# Side chains at the interface: a minibinder for the AIM2 pyrin domain

A histidine on one of the target's helices meets three side chains of the starting binder, its ring offering both a packing surface and a hydrogen-bond partner. The target is the pyrin domain of mouse interferon-inducible protein AIM2, and the binder is a helical protein of 94 residues. All structures and binding effects described here are computed, not measured.

Target sequence: MESEYREMLLLTGLDHITEEELKRFKYFALTEFQIARSTLDVADRTELADHLIQSAGAASAVTKAINIFQKLNYMHIANALEEKKKE

Starting binder: GPLTPEERAALDFVRRFRRLPFPGGPRSYADYLARRRREVRDPEARRLYDEALRRRQRLMAASKAESQEAEREYARAVIAVLRAEGLEELLRRR

A model of the two together, with the target as the first chain:
């Protein structure tokens, strides 16, 4: 169950963005999640997905990630995640 | 119309790219394209990387209605890059 959500965050989401885009995602994650800045700064994509899930719960983490991608205008990713969530 | 098998394969390759590079390498195909654009000296080859990055940016912002055409354009640009690199066989690997 959590592994399915982690896989969704990684394979449909975070793995598709550049390192620069990932920094921008992390910036918005500070406001959407209760994760220390130092923890976010050093997290790779796999660690980040785990932190998001541990912070907000698996389903909420996906919903919040979609919101962040929408704010960044990464709509292709936001839409792909929404479709995966419905499956 | 629907994506061709080759176009679909290109998008699948991009999706799986993170699993191919060695440690310390680019984490996404877009990071790879950006790095190659900076490293490549041949202006014609550099244009292929530029086009791929431009199509990727259009895809990133595409609406749901625009998404399939943006995917097609990006896929074709990726295929052109792989052909120029002599790596077309990667499109057939699963």
């Amino acid at each position: 169950m959590e592994s399915e959500y982690r896989e969704m965050l990684l394979l449909t989401g975070l793995d598709h963005i550049t390192e620069e885009e990932l920094k921008r995602f992390k910036y918005f994650a500070l406001t959407e999640f209760q994760i220390a800045r130092s923890t976010l700064d050093v997290a790779d994509r796999t660690e980040l997905a785990d932190h998001l899930i541990q912070s907000a719960g698996a389903a909420s983490a996906v919903t919040k990630a979609i919101n962040i991608f929408q704010k960044l205008n990464y709509m292709h990713i936001a839409n792909a995640l929404e479709e995966k969530k419905k499956e | 119309g629907p994506l061709t098998p080759e176009e679909r394969a290109a998008l699948d390759f991009v999706r799986r790219f993170r699993r191919l590079p060695f440690p310390g390498g680019p984490r996404s195909y877009a990071d790879y394209l950006a790095r190659r654009r900076r490293e490549v000296r041949d202006p014609e080859a550099r244009r292929l990387y530029d086009e791929a990055l431009r199509r990727r940016q259009r895809l990133m912002a595409a609406s749901k209605a625009e998404s399939q055409e943006a995917e097609r354009e990006y896929a074709r640009a990726v295929i052109a890059v792989l052909r120029a690199e002599g790596l077309e066989e990667l499109l057939r690997r699963r």

That histidine is the target's H76. The site also includes target residues D15 to E21 and R45. Every swap below is made in the binder, on the best design so far.

## Step 1: A61S, K64P and S67Y

Loop residue A61 grazes target N73 and M75. In helix 4, K64 forms a salt bridge with target E83, and S67 hydrogen-bonds to H76. The model estimates that these swaps greatly diminish binding, and they are dropped. No reliable pose emerges. Proline may disturb the helix, or tyrosine may crowd H76.

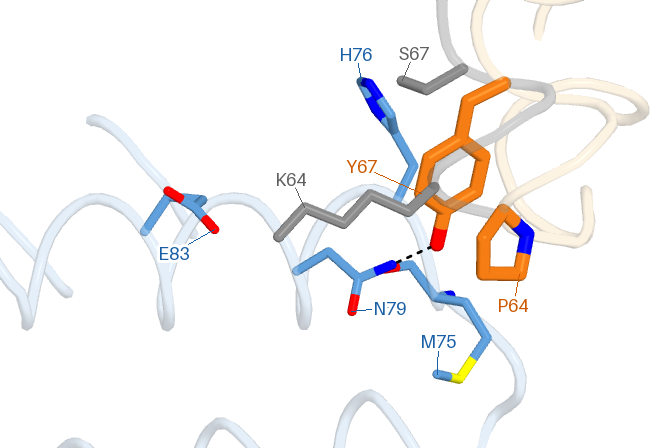
S67Y and K64P near target M75, H76, N79 and E83, with old side chains gray, new ones orange and target residues blue. The close-ups each come from a single predicted structure, whose polar contacts are dashed; the text counts only contacts that most of the models share.

## Step 2: R15S, R27Y and M60W

R15 in helix 1 rests on target H16, loop residue R27 on E19 and R45, and M60 in helix 3 on Y74 and I77. Against the best design so far, the predicted hold is about as firm, and the swaps are not kept. S15 hydrogen-bonds to H16, Y27 makes only glancing contact, and W60 spreads across H16, Y74, H76 and I77. These gains may offset losses, including K64's salt bridge and position 60's backbone hydrogen bonds.

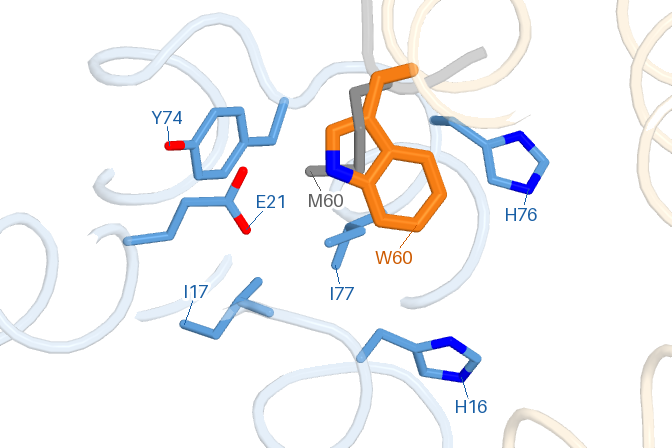
M60W among target H16, I17, E21, Y74, H76 and I77.

## Step 3: D12E, R18Y and F22L

R18 in helix 1 forms a salt bridge with target D15, while binder D12 and F22 make no lasting contact. This trio probably hurts predicted binding and is set aside. Y18 lies against target L11 and D15 but has no positive charge to offer the carboxylate, a plausible source of the loss.

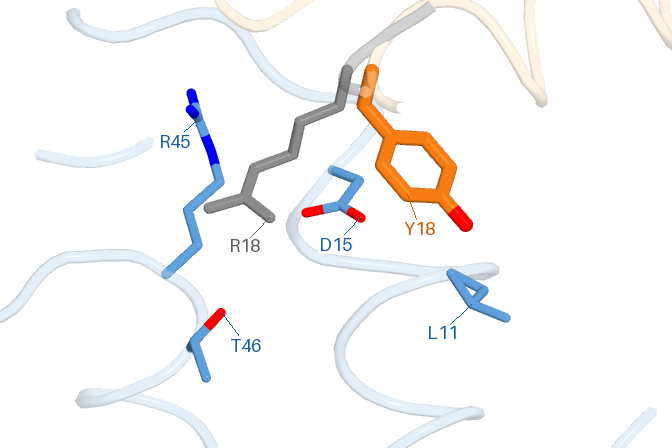
R18Y beside target L11, D15, R45 and T46.

## Step 4: A30N, A62W and S67N

A30 in helix 2 brushes target T18, loop residue A62 skims M75, H76 and N79, and S67 hydrogen-bonds to H76. The computed verdict is a severely impaired binder, which is discarded. It cannot be placed with confidence. Tryptophan may be too bulky for the loop, though any of the swaps could contribute.

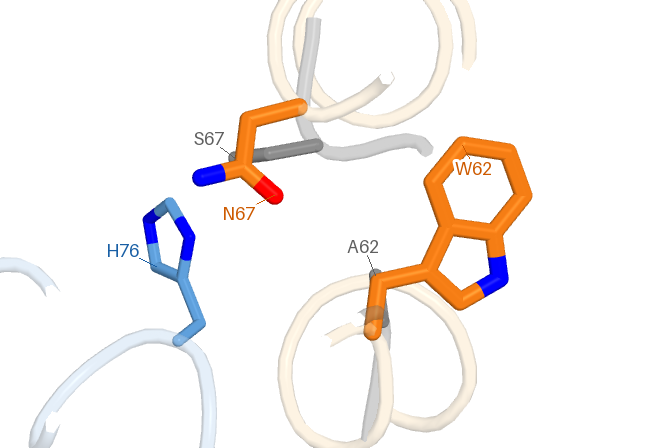
A62W and S67N near target H76.

## Step 5: R19L and K64Q

R19 in helix 1 has no steady partner, and K64 pairs with target E83. For this variant, predicted binding probably deteriorates, so neither swap stays. Q64 leans on target N79 instead, and L19 remains unengaged. Removing positive charge near acidic target residues may be the cost, although the same salt bridge disappears in step 2 without a net penalty.

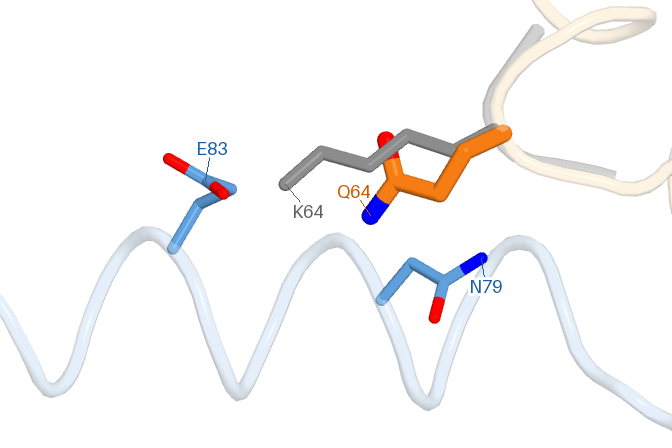
K64Q with target N79 and E83.

## Step 6: D31R, L59T and S67Q

D31 in helix 2 touches target T18, hydrogen-bonds to the backbone of E19 and pairs with R45. Binder L59 and S67 both meet H76. The model estimates a large drop in binding, and the swaps are rejected. With no dependable pose, the cause is uncertain, but arginine cannot replace aspartate as a hydrogen-bond acceptor and may repel R45.

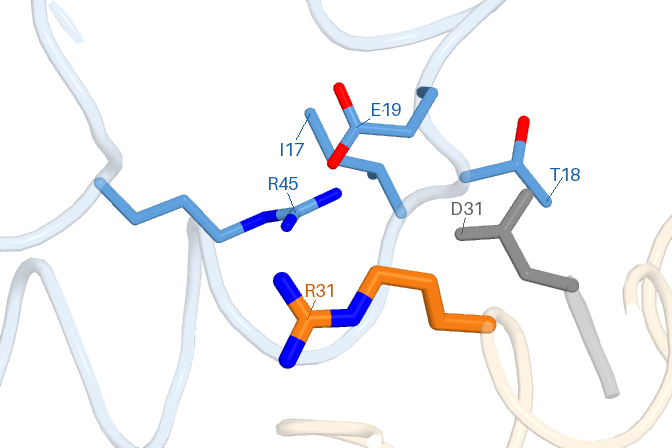
D31R near target I17, T18, E19 and R45.

## Step 7: S28V and E71H

Loop residue S28 hydrogen-bonds to the backbone of target I17, and E71 in helix 4 lies against H76. The variant's modelled hold is probably looser than that of the best design so far, which stands. H71 still meets H76, while V28 touches I17 and T18 without the hydrogen bond. The missing hydroxyl is a reasonable suspect.

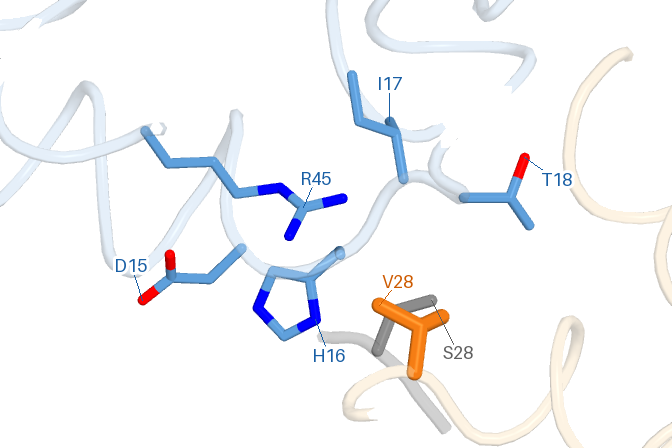
S28V beside target D15, H16, I17, T18 and R45.

## Step 8: A61P

A61 sits in the loop between helices 3 and 4, just within reach of target N73 and M75. This swap is predicted to help binding greatly, and it is carried forward. P61 touches the same residues just as lightly, while binder R18 gains contact with target R45, and R19 with L11. The local contacts do not explain the gain. Proline restricts backbone rotation, so it may hold the loop in a shape suited to binding.

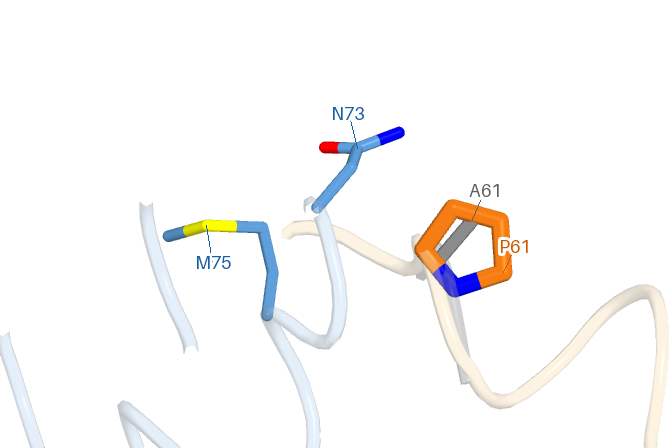
A61P next to target N73 and M75.

## Step 9: S28G and L59V

S28 bonds to the backbone of target I17, and L59 in helix 3 presses on H76. The predicted verdict is a much poorer binder, and both swaps are dropped. V59 still reaches H76, but G28 merely grazes D15. As in step 7, losing the serine's hydrogen bond may matter, and glycine may also loosen the loop. Neither step isolates position 28.

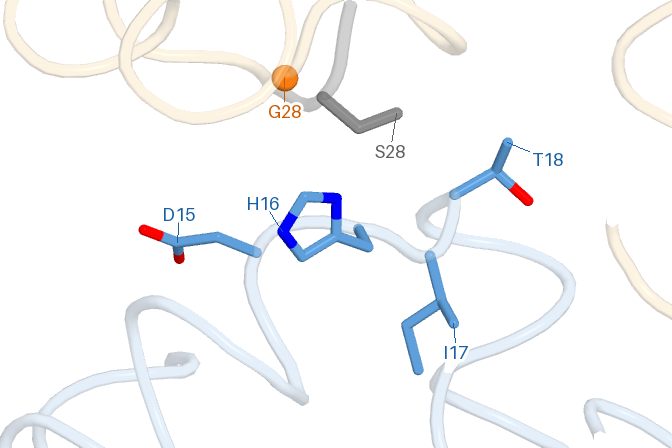
S28G with target D15, H16, I17 and T18.

## Step 10: M60L

M60 nestles against target Y74 and I77, and its backbone hydrogen-bonds to those of M75 and H76. For this variant, computed binding persists essentially unchanged, and methionine stays. Leucine preserves all these contacts, suggesting that the patch accepts different hydrophobic shapes, as the tryptophan in step 2 also implies.

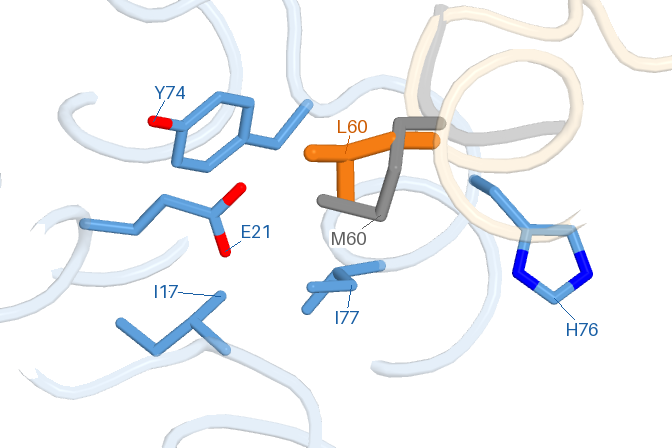
M60L among target I17, E21, Y74, H76 and I77.

## Step 11: D31Y and P61N

D31 contacts target T18 and the backbone of E19, while P61 skims N73 and M75. The model estimates sharply diminished binding, and the pair is discarded. No trustworthy pose is found. Losing the compact hydrogen-bond acceptor, the loop's restraint or both could account for this.

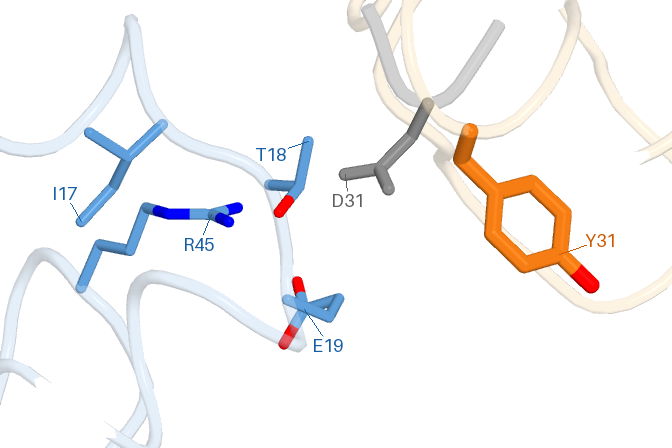
D31Y near target I17, T18, E19 and R45.

## Step 12: A62P

A62 follows the binder's P61 and lightly touches target M75, H76 and N79. Against the best design so far, the predicted hold is far looser, so alanine stays. The complex has no well-defined arrangement. Proline may force an unsuitable backbone shape here. Together with step 4, this suggests a need for a small residue with an ordinary backbone.

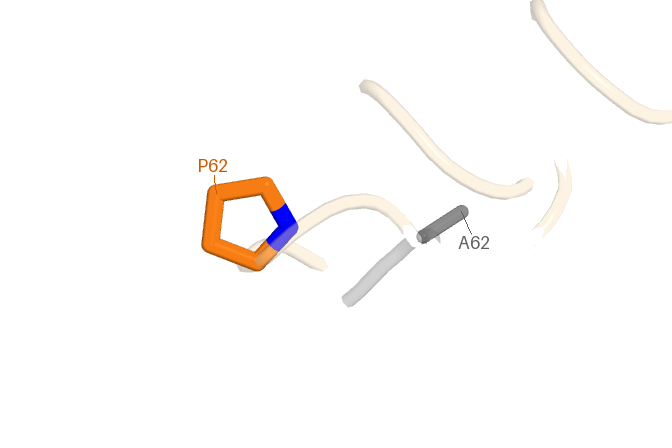
A62P, with the old binder laid onto the new pose and no target residue close enough to draw.

## Step 13: A10G, A34L and V40T

A10 in helix 1, A34 in helix 2 and loop residue V40 all lack steady target contacts. Together the swaps are predicted to help binding, and all are kept. L34 now just reaches target T18, binder R18 hydrogen-bonds to target T46, and D31 regains its salt bridge with R45. The longer leucine may extend the interface, but its share of the gain is unknown.

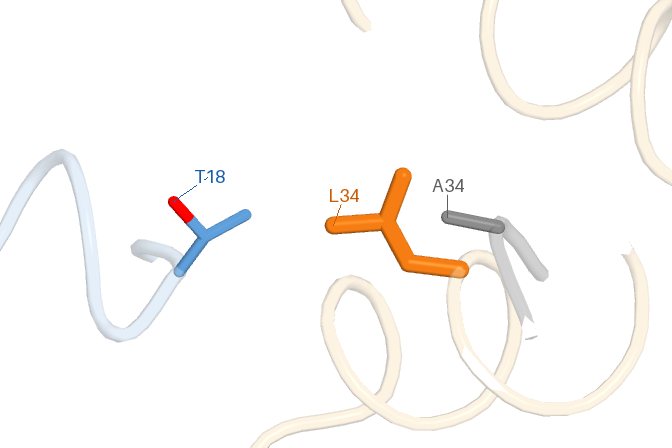
A34L beside target T18.

## Step 14: F13V and D50E

Neither F13 in helix 1 nor D50 in helix 3 engages the target. The computed verdict is a slightly improved binder, and both swaps carry forward. The new side chains also stay out of contact, and binder R18 loses its packing against target D15. Nothing in these contacts explains the small gain.

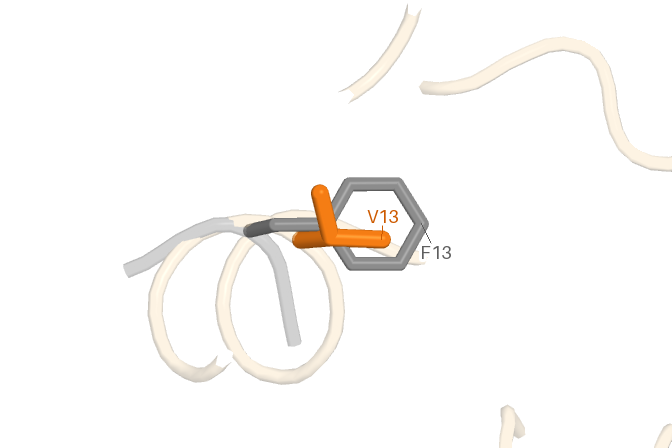
F13V, with no target residue close enough to draw.

## Step 15: R15Y

R15 in helix 1 lies against target H16. For this variant, predicted binding remains about the same, and arginine is retained. Y15 also rests on H16. Since serine is tolerated among the swaps of step 2, this position appears undemanding.

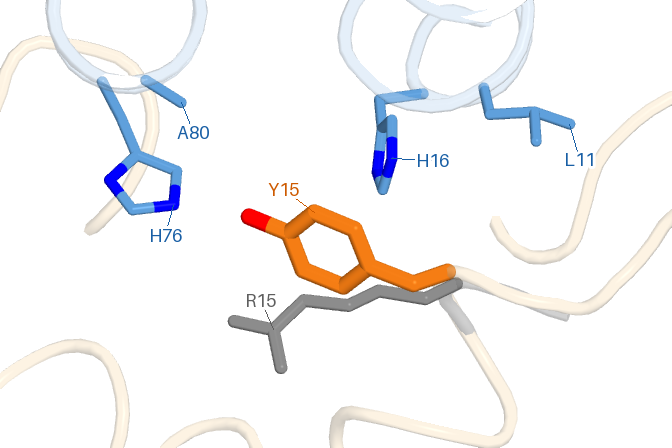
R15Y with target L11, H16, H76 and A80.

## Step 16: R18Y, D31E and P61S

R18 touches target L10 and pairs with D15. D31 engages T18, E19 and R45, and P61 brushes N73 and M75. The model estimates much weaker binding, and the swaps are rejected. Y18 moves to target L11, E31 keeps the bond to E19's backbone, and S61 grazes only N73. The salt bridges to D15 and R45 vanish, as does K64's to E83. Lost charge pairing and a freer loop may both contribute.

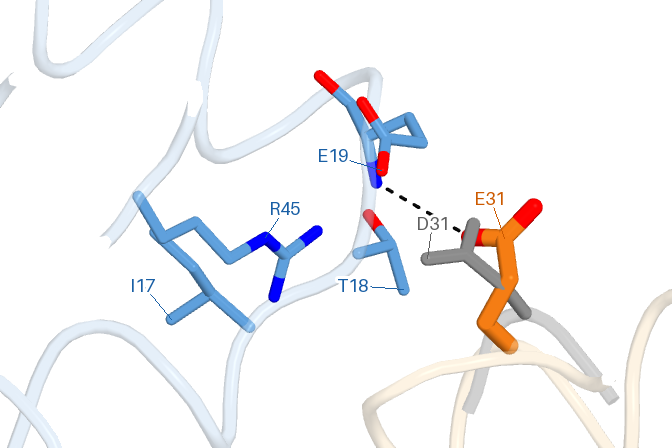
D31E near target I17, T18, E19 and R45.

## What the target asks of a binder

The best design overall comes from step 14 and carries A10G, F13V, A34L, V40T, D50E and A61P. It is predicted to bind far better than the start, with a confidently modelled interface.

Final binder: GPLTPEERAGLDVVRRFRRLPFPGGPRSYADYLLRRRRETRDPEARRLYEEALRRRQRLMPASKAESQEAEREYARAVIAVLRAEGLEELLRRR

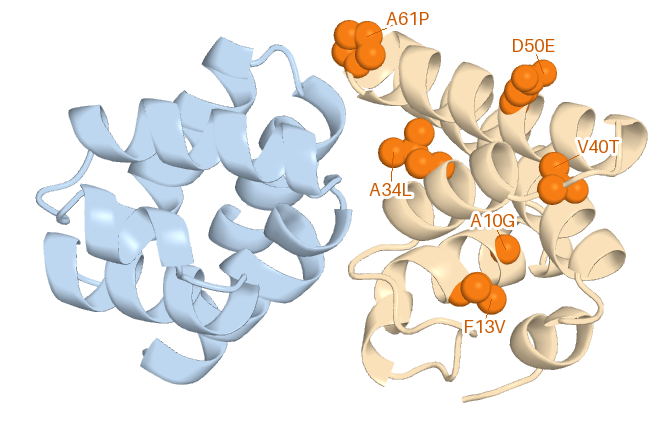
The final complex, with the target pale blue, the binder pale orange and side chains that differ from the start as orange spheres.

Along the target's D15 to E21 stretch, the predictions favor matched polar groups: arginine at binder position 18 for D15, serine at 28 for the backbone of I17, and aspartate at 31 for the backbone of E19 and for R45. Variants replacing them fare worse, or probably worse, though always with other swaps present. Binder R56, never varied, bonds to target H16 and E21, and L34 rests on T18.

Around target H76, the favored design sets L59 and E71 against the ring, a sizeable hydrophobic residue at 60 against Y74 and I77, and K64 opposite E83. Binder positions 15 and 60 tolerate some variety.

The clearest single preference is for proline at binder position 61, with alanine retained at 62. The predictions argue against proline at 62 and, less directly, against bulk there or replacing S67. The shape of this loop appears to matter greatly, even though it hardly touches the target.